Mutating an antibody Fv against cystatin J

The target is cystatin J from Cyanea capillata.

Target sequence: LLPGGIRRMTDEEIQNDEILLTGVEFAVDKYNSDTNSRLIATNVISATVQVVAGFKYNALIELRPRLCVQDPKTKIATCPLRMNLPTKCSFTFLYQSWVPQKYSMLSTKCLRA

Starting Fv, with each chain numbered sequentially: VH: QVQLQESGPGLVKPSETLSLTCTVSGFSLTSYHVHWVRQAPGKGLEWLGVIIPRRGTEYNTPFTSRLTISVDTSKNQFSLKLSSVTAADTAVYYCARSEKNALAHWGQGTLVTVSS VL: EIVLTQSPDFQSVTPKEKVTITCRASQSVSKFLHWYQQKPDQSPKLLIKHASELASGIPSRFSGSGSGTDFTLTINSLEAEDAATYYCQQGYDLPHTFGQGTKLEIK

Predicted complex (target, then binder):
């Protein structure tokens, strides 16, 4: 349980690390709010974790937009996920269980695919 | 096949320490989180804490001063110790492995009664 | 902590009828809401994960819906074996929390 270096997570670990998974939701929500976007994470491509005062993650995430369309007659909107418009973002975020706002974003770097 | 099995004493005296073991098989201990959940007789489920092997533990707030969860990877065992027990700690104790944030695999549970 | 409130607390229903159980969270849990079934003297059994995904081996008469704060578990055409207590649980934030439970009895 000592502070350590940066460790690459295995694919199995990425799929089952609940702090990472919730952190990805946090990071995407913050990115969407900051950029007025409606992106959904469709894949966590890779991730690292570092034990510090808390857990520091870097996650490379594939994102795809939801684009809403309203039926002009019924006024019912649907928001299908657009699979042909991928974006990749590297989010670095910190989890600290003792802080009221447990997740904080440290950096965001997005590349258009 | 994923398996979890709780074991420990069925009776613990007030003020003493409750000590339980969860023996596991069928999965990589370093890739999954193991949770402890309890259920007082006739009551609902209460989450106690989680251990993330090699990274630490998180405990439910009322238990932070009394609860210790640990792992021994050489024995495929997770342990729970709850100090200073009272009758309110009488419950069935479960260990469970999460899978994508859901508790998909549960042990059979073990009843611990706190009584003089 | 995130409080989950289930409704109803208890329901006695006729076989083959449709049953709906609701779970309301005190704040958003995104999709991280799970449903469990528990029969007397048994461990909880995962039914639905992530609001709407059927867990392995669970009959298709069970379904879930919702996101954010309001979630629903539906049992279509209730079977006698479905008599049990049902719990929702959020896996979004630590500490994880459970709803108070809904007991279903079959007439």
């Amino acid at each position: 349980l000592l502070p350590g270096g940066i460790r690459r997570m295995t694919d199995e670990e990425i799929q089952n690390d609940e702090i990472l998974l919730t952190g990805v939701e946090f990071a995407v929500d913050k990115y969407n709010s900051d950029t007025n976007s409606r992106l959904i994470a469709t894949n966590v491509i890779s991730a690292t974790v570092q034990v510090v005062a808390g857990f520091k993650y870097n996650a490379l995430i594939e994102l795809r937009p939801r684009l809403c369309v309203q039926d002009p007659k019924t006024k019912i909107a649907t928001c299908p996920l657009r699979m042909n418009l991928p974006t990749k973002c590297s989010f670095t975020f910190l989890y600290q269980s003792w802080v009221p706002q447990k997740y904080s974003m440290l950096s965001t770097k997005c590349l258009r695919a | 096949q994923v398996q979890l099995q709780e074991s420990g004493p069925g009776l613990v005296k007030p003020s003493e320490t409750l000590s339980l073991t969860c023996t596991v098989s069928g999965f990589s201990l370093t890739s999954y989180h193991v949770h402890w959940v309890r259920q007082a007789p006739g009551k609902g489920l209460e989450w106690l804490g989680v251990i993330i092997p090699r990274r630490g533990t998180e405990y439910n707030t009322p238990f932070t001063s009394r609860l210790t969860i640990s792992v021994d990877t050489s024995k495929n065992q997770f342990s729970l110790k709850l100090s200073s027990v009272t009758a309110a700690d009488t419950a069935v104790y479960y260990c469970a492995r999460s899978e994508k944030n859901a508790l998909a695999h549960w042990g059979q549970g073990t009843l611990v009664t706190v009584s003089s | 902590e995130i409080v989950l409130t289930q409704s109803p607390d208890f329901q006695s229903v006729t076989p083959k009828e449709k049953v709906t159980i609701t779970c309301r969270a005190s704040q958003s849990v995104s999709k991280f809401l799970h449903w469990y079934q528990q029969k007397p003297d048994q461990s909880p059994k995962l039914l639905i994960k992530h609001a709407s995904e059927l867990a392995s081996g669970i009959p298709s008469r069970f379904s879930g819906s919702g996101s954010g704060t309001d979630f629903t578990l539906t049992i279509n055409s209730l079977e006698a074996e479905d008599a049990a207590t049902y719990y929702c649980q959020q896996g979004y934030d630590l500490p994880h929390t459970f709803g108070q439970g809904t007991k279903l009895e079959i007439k």

All structures and binding outcomes here are computed predictions rather than measurements.

1. The first trial combines heavy-chain H35N/R54M with light-chain L94Y, and predicted affinity decreases. Heavy-chain H35 hydrogen-bonds to target E18, whereas the shorter asparagine makes no steady contact. Heavy-chain M54 removes a positive charge near target R7. Light-chain Y94 gains a hydrogen bond to target E18 but loses the backbone bond to target K102. Disturbed bonding around E18 may be the cost, although the mutations cannot be judged separately. The starting design remains the parent sequence.

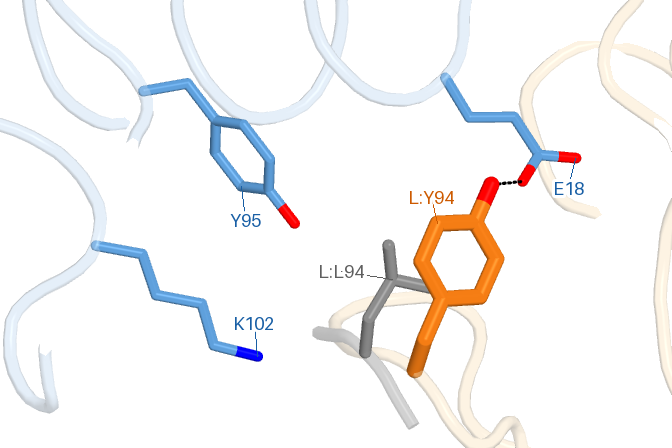
Light-chain L94Y beside target E18, Y95 and K102, with the old side chain gray, the new one orange and target residues blue. Here and below, any dashes link polar atoms that lie close in one sampled model; the text follows the consensus of the predictions, so the two can differ.

2. Light-chain A51V, in CDR-L2, is expected to enhance affinity. Neither alanine nor valine contacts the target steadily, so the effect is presumably indirect. Light-chain K31 gains a salt bridge to target E25, and heavy-chain N101 gains a hydrogen bond to the backbone of target E18, while heavy-chain H33 loses its bond to E18. The larger valine may adjust neighboring loops. This variant becomes the parent sequence.

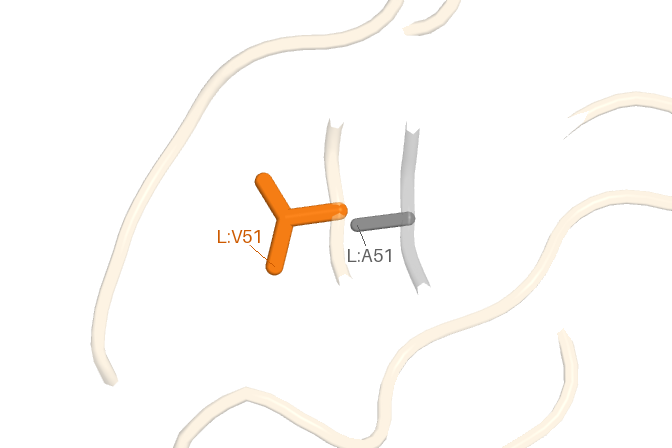
Light-chain A51V, with no target residue near enough to be drawn.

3. With heavy-chain S31Q/N101R and light-chain F32S, computed binding goes down. Heavy-chain Q31 adds a hydrogen bond to target T10, and heavy-chain R101 forms a salt bridge to target E25 as light-chain K31 loses its own. Serine gives up all the packing of light-chain F32 against the target helix at L21, T22 and E25. The new polar contacts may be too little compensation for that ring. The parent sequence is retained.

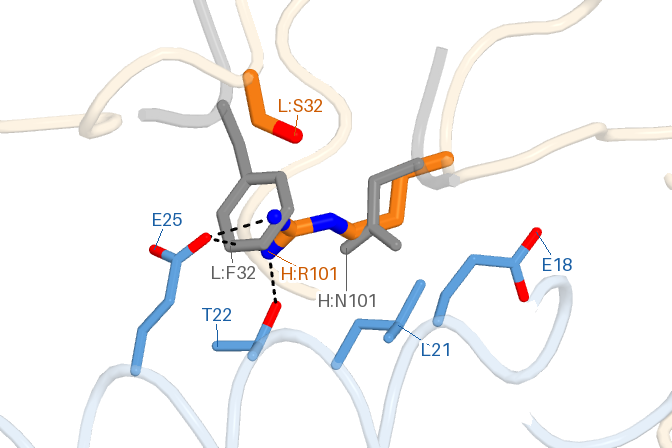
Heavy-chain N101R and light-chain F32S with target E18, L21, T22 and E25.

4. The light-chain S30H/Y92F/L94P variant is predicted to bind slightly more tightly. In CDR-L1, S30 only grazes target E25, but the longer histidine reaches target D29 with a hydrogen bond. In CDR-L3, F92 preserves aromatic packing against target T22, although positions 92 and 94 lose their backbone bonds to target T22 and K102, respectively. The D29 bond plausibly helps offset these losses. All three mutations enter the parent sequence.

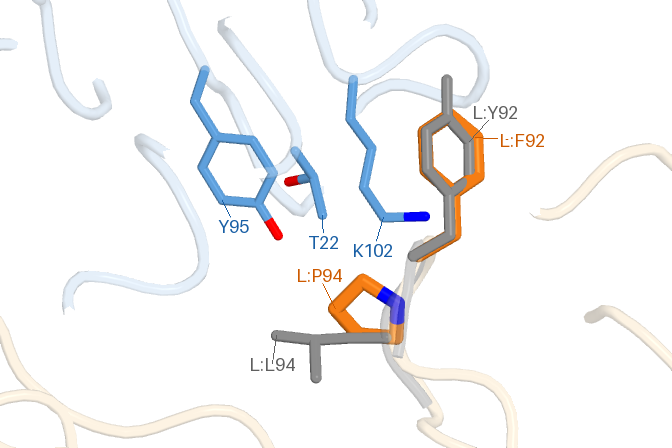
Light-chain Y92F/L94P with target T22, Y95 and K102.

5. Heavy-chain S31Q/N101V together with light-chain H96N is expected to reduce affinity. Heavy-chain Q31 again bonds to target T10, and heavy-chain V101 lies against target E18 and L21. Light-chain N96 loses histidine's marginal contact with E18. Elsewhere, heavy-chain H33 loses its E18 bond, and packing lapses between heavy-chain I52 and target I19 and between light-chain F32 and target L21. These scattered losses may outweigh the gains, and the mutations are dropped.

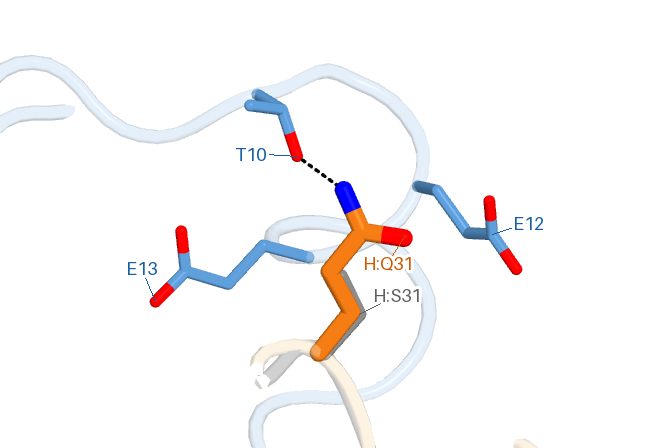
Heavy-chain S31Q with target T10, E12 and E13.

6. Heavy-chain S28K/E99N with light-chain D93Y leaves predicted affinity about the same. The heavy-chain positions only brush target E12 and N16, before and after mutation. Light-chain D93 forms a salt bridge with target K102, which tyrosine replaces with packing. An aromatic ring can lie along lysine's aliphatic stem, so this may be a roughly even exchange. The parent sequence stands.

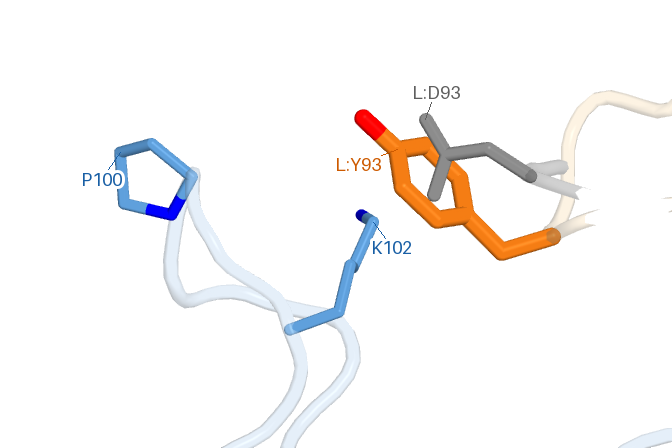
Light-chain D93Y with target P100 and K102.

7. When heavy-chain T30H/R54K is paired with light-chain D93A, predicted affinity falls. Heavy-chain position 30 stays at the fringe of target E13. Heavy-chain K54 keeps a positive charge near target R7 but loses arginine's packing there and its salt bridge to E13. Light-chain A93 abandons target K102 and, unlike tyrosine, offers nothing in exchange. Either loss could contribute, and the variant is set aside.

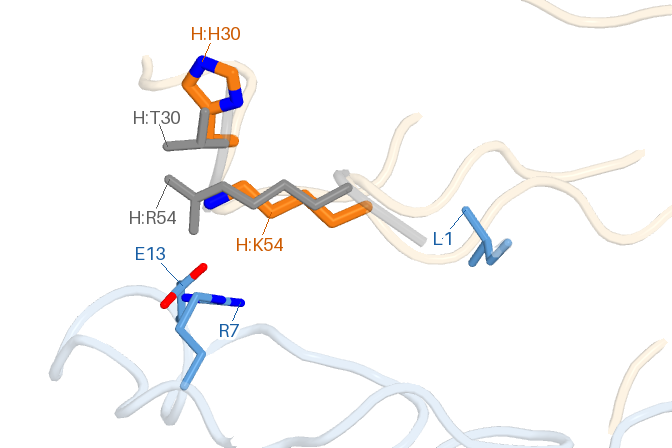
Heavy-chain T30H/R54K with target L1, R7 and E13.

8. The heavy-chain H33Y/R55V/E58I variant is predicted to bind more weakly. Y33 appears well accommodated, hydrogen-bonding to target D17 and the backbone of target I19 instead of E18. In CDR-H2, however, V55 keeps contact with target F55 but loses arginine's salt bridge to D17 and hydrogen bond to target Y57. Likewise, I58 cannot reproduce glutamate's bond to target Y95. These lost polar contacts are the likelier cause. The parent sequence is unchanged.

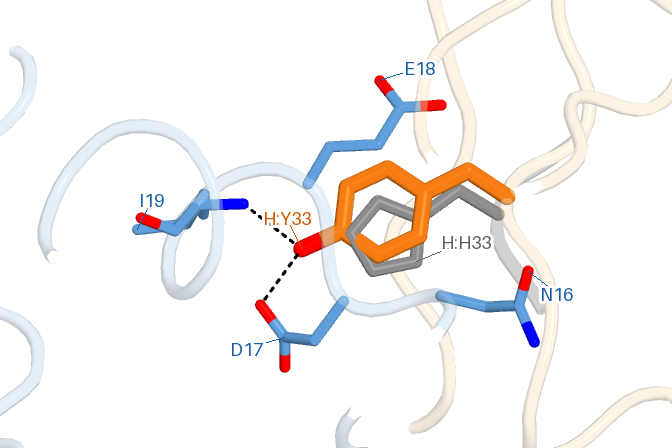
Heavy-chain H33Y with target N16, D17, E18 and I19.

9. With heavy-chain S31Y alone, computed binding goes down sharply. This CDR-H1 serine sits against target E12 and E13, whereas tyrosine keeps only E13. Heavy-chain K100 also loses its backbone bond to target N16, though contacts appear elsewhere. These changes do not fully explain so large an effect, but the site may be too tight for a bulky ring. Serine stays.

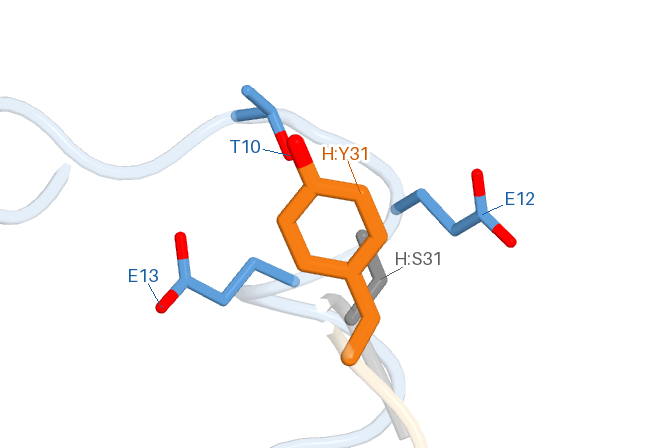
Heavy-chain S31Y with target T10, E12 and E13.

10. Heavy-chain S31H/G56F plus light-chain F32W is expected to reduce affinity greatly. The Fv can no longer be placed reliably on the target, so its new contacts are unknown. Each mutation adds bulk: heavy-chain 31 beside target E12 and E13, heavy-chain 56 near target L1, and light-chain 32 against the helix bearing target T22. Crowding is a reasonable guess, and none is kept.

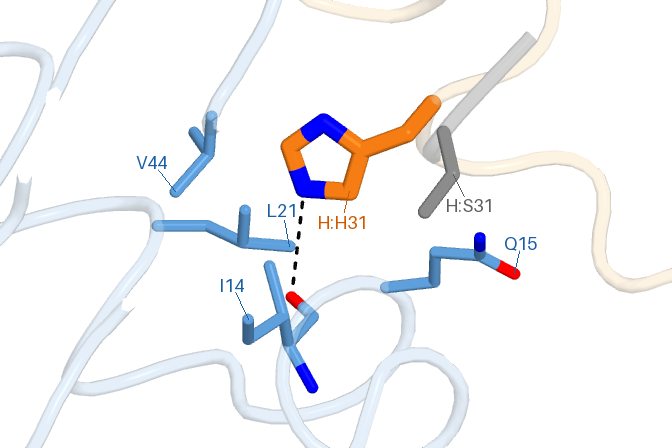
Heavy-chain S31H, with the old binder laid onto the new pose, beside target I14, Q15, L21 and V44.

11. After heavy-chain T30Y, computed binding is essentially unchanged. Threonine and tyrosine both merely skim target E13. Heavy-chain R54 loses its salt bridge to E13 but also its unfavorable proximity to target R7. Position 30 seems to have room for a ring that its neighbor at 31 does not tolerate. The parent sequence keeps threonine.

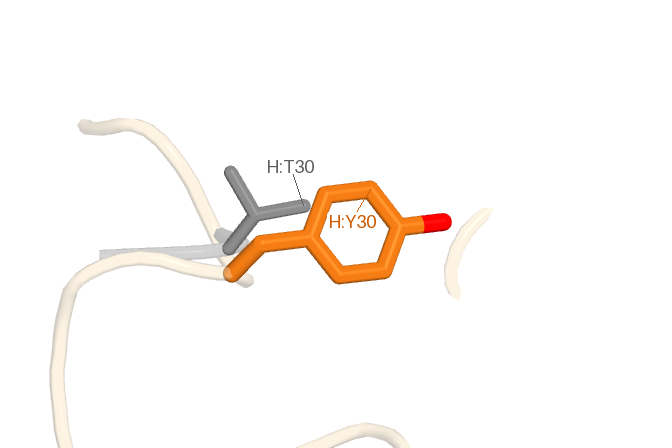
Heavy-chain T30Y, with no target residue close enough to be shown.

12. Heavy-chain H33R makes predicted affinity fall steeply. Histidine rests against target D17 and E18 and hydrogen-bonds to E18, while the arginine variant yields no trustworthy binding geometry. A positive charge might seem suited to these acidic residues, but a long, flexible side chain probably cannot fit where the compact ring does. The mutation is discarded.

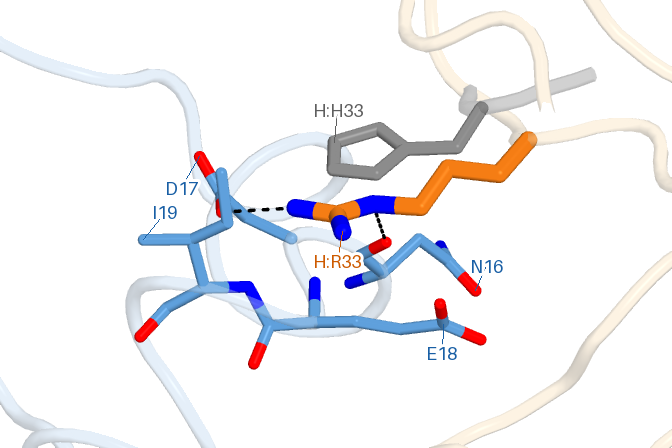
Heavy-chain H33R with target N16, D17, E18 and I19.

13. An Fv carrying heavy-chain R54V and light-chain H30N/F32N is predicted to bind far more weakly. Its placement is too uncertain for new contacts to be read. In the parent sequence, heavy-chain R54 pairs with target E13, light-chain H30 bonds to target D29, and light-chain F32 covers target L21, T22 and E25. Replacing both CDR-L1 rings with small amides may release that helix. The parent sequence is retained.

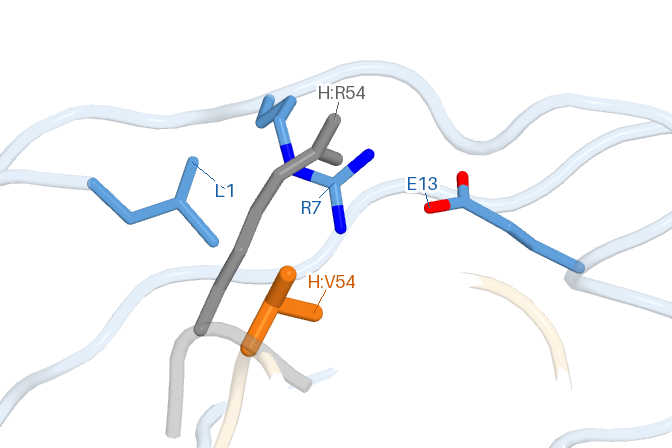
Heavy-chain R54V with target L1, R7 and E13.

14. With heavy-chain I52H/E99Y/N101H, predicted affinity holds roughly steady. In CDR-H3, H101 turns faint contacts into packing against target E18 and L21, with hydrogen bonds to target T22 and the E18 backbone. Position 99 remains peripheral to target N16. In CDR-H2, H52 loses isoleucine's hydrophobic contact with target I19. Gains and losses may cancel, and the mutations are not carried forward.

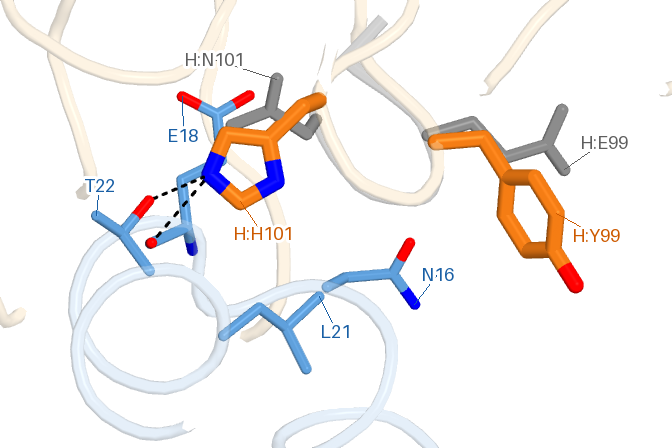
Heavy-chain E99Y/N101H with target N16, E18, L21 and T22.

15. For heavy-chain H33K/N101H with light-chain F32K, predicted affinity decreases greatly. No dependable model of the complex emerges. Flexible lysines replace the ring against target D17 and E18 and the ring against target L21, T22 and E25. Because N101H is tolerated in trial 14 and H33R alone is damaging, the lysines are the stronger suspects. The parent sequence stands.

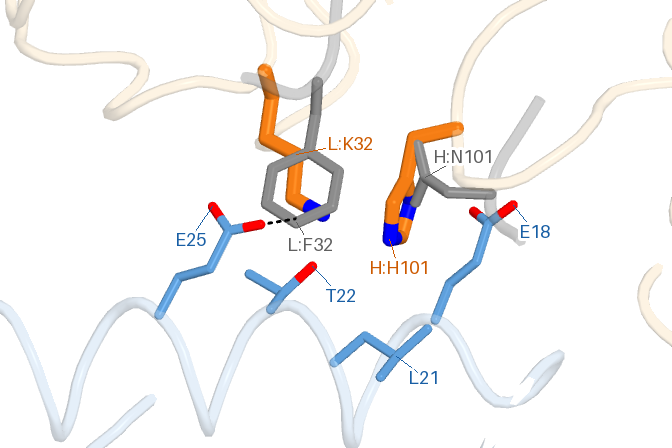
Light-chain F32K and heavy-chain N101H with target E18, L21, T22 and E25.

16. Heavy-chain K100H is combined with light-chain F32M/D93W, and computed binding goes down markedly. In the parent sequence, these positions supply a backbone bond to target N16, aromatic packing around target T22 and a salt bridge to target K102, respectively. The variant's orientation is uncertain, so contacts cannot explain the result, although light-chain F32 is again among the residues replaced. None of the mutations is kept.

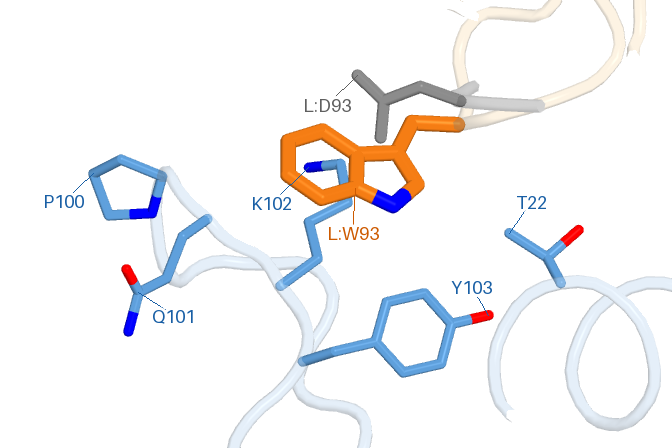
Light-chain D93W with target T22, P100, Q101, K102 and Y103.

17. Heavy-chain R54G is expected to have little effect on affinity. Glycine gives up the salt bridge to target E13 and the packing against target R7, but it also removes a like charge from beside R7. Arginine's attraction and repulsion may nearly balance, which suggests that losing this side chain is not the main problem in trials 1 and 13. The parent sequence keeps arginine.

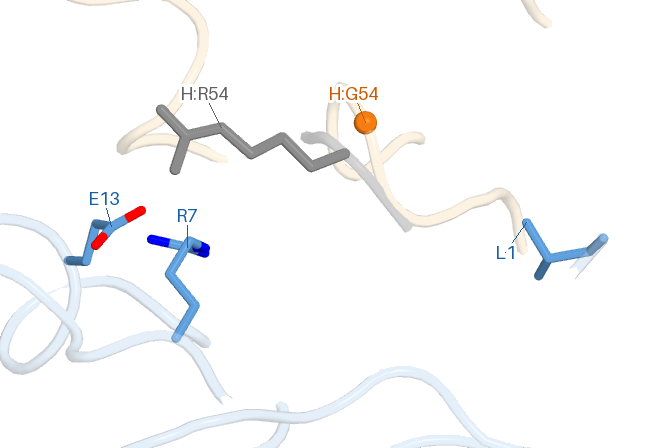
Heavy-chain R54G with target L1, R7 and E13.

18. With heavy-chain H33F/T57A and light-chain G91A, predicted affinity rises. Heavy-chain F33 gives up histidine's hydrogen bond to target E18 but extends its packing from D17 and E18 to target I19. Heavy-chain position 57 has no steady contact either way, and light-chain position 91 still only grazes target T22. Heavy-chain I52 gains packing with target F55, as does light-chain P94 with target K102. Better nonpolar fit around F33 is plausible, though no trial isolates it. All three mutations are kept.

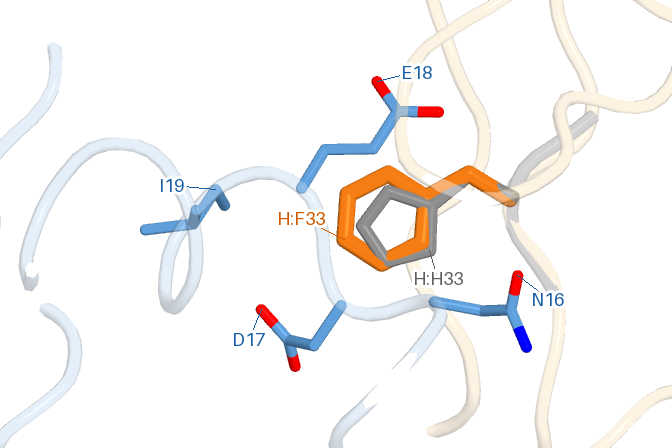
Heavy-chain H33F with target N16, D17, E18 and I19.

The best design carries heavy-chain H33F/T57A and light-chain S30H/A51V/G91A/Y92F/L94P, and it is predicted to bind far more tightly than the starting Fv.

Final sequence: VH: QVQLQESGPGLVKPSETLSLTCTVSGFSLTSYFVHWVRQAPGKGLEWLGVIIPRRGAEYNTPFTSRLTISVDTSKNQFSLKLSSVTAADTAVYYCARSEKNALAHWGQGTLVTVSS VL: EIVLTQSPDFQSVTPKEKVTITCRASQSVHKFLHWYQQKPDQSPKLLIKHVSELASGIPSRFSGSGSGTDFTLTINSLEAEDAATYYCQQAFDPPHTFGQGTKLEIK

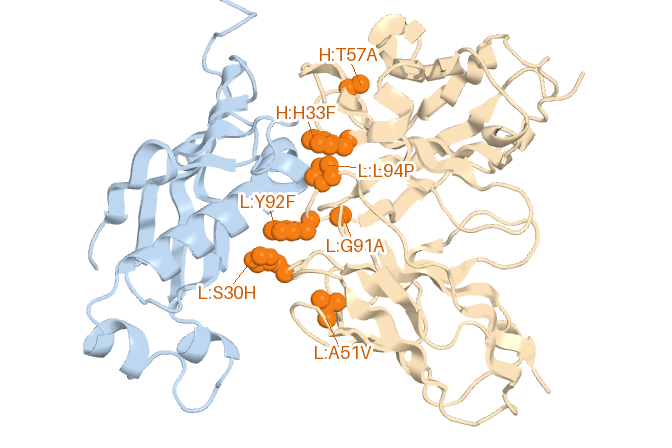
The whole final complex, with the target pale blue, the binder pale orange and side chains that differ from the start as orange spheres.

Against cystatin J, the predictions favor aromatic rings along target residues D17 to E25, surrounded by well-placed polar groups. Heavy-chain F33 covers target D17, E18 and I19, light-chain F32 covers target L21, T22 and E25, and light-chain F92 also meets T22. Heavy-chain I52 adds hydrophobic contact with target I19 and F55.

Among the polar contacts, the favored design keeps heavy-chain H35 and S98 as hydrogen-bond partners for target E18, and heavy-chain R55 for target D17 and Y57. Heavy-chain Y32, E58 and the K100 backbone bond to target E12, Y95 and N16, respectively. Light-chain H30 reaches target D29, and light-chain D93 pairs with target K102, where tyrosine may also serve. Away from direct contact, valine is favored over alanine at light-chain 51.

The predictions disfavor bulk in place of heavy-chain S31 and long cationic side chains at heavy-chain 33, despite the acidic surface nearby. Every variant that replaces light-chain F32 also has lower predicted affinity, although each carries other mutations. Heavy-chain 30 and 54 appear more permissive, but the substitutions tried there bring no computed gain.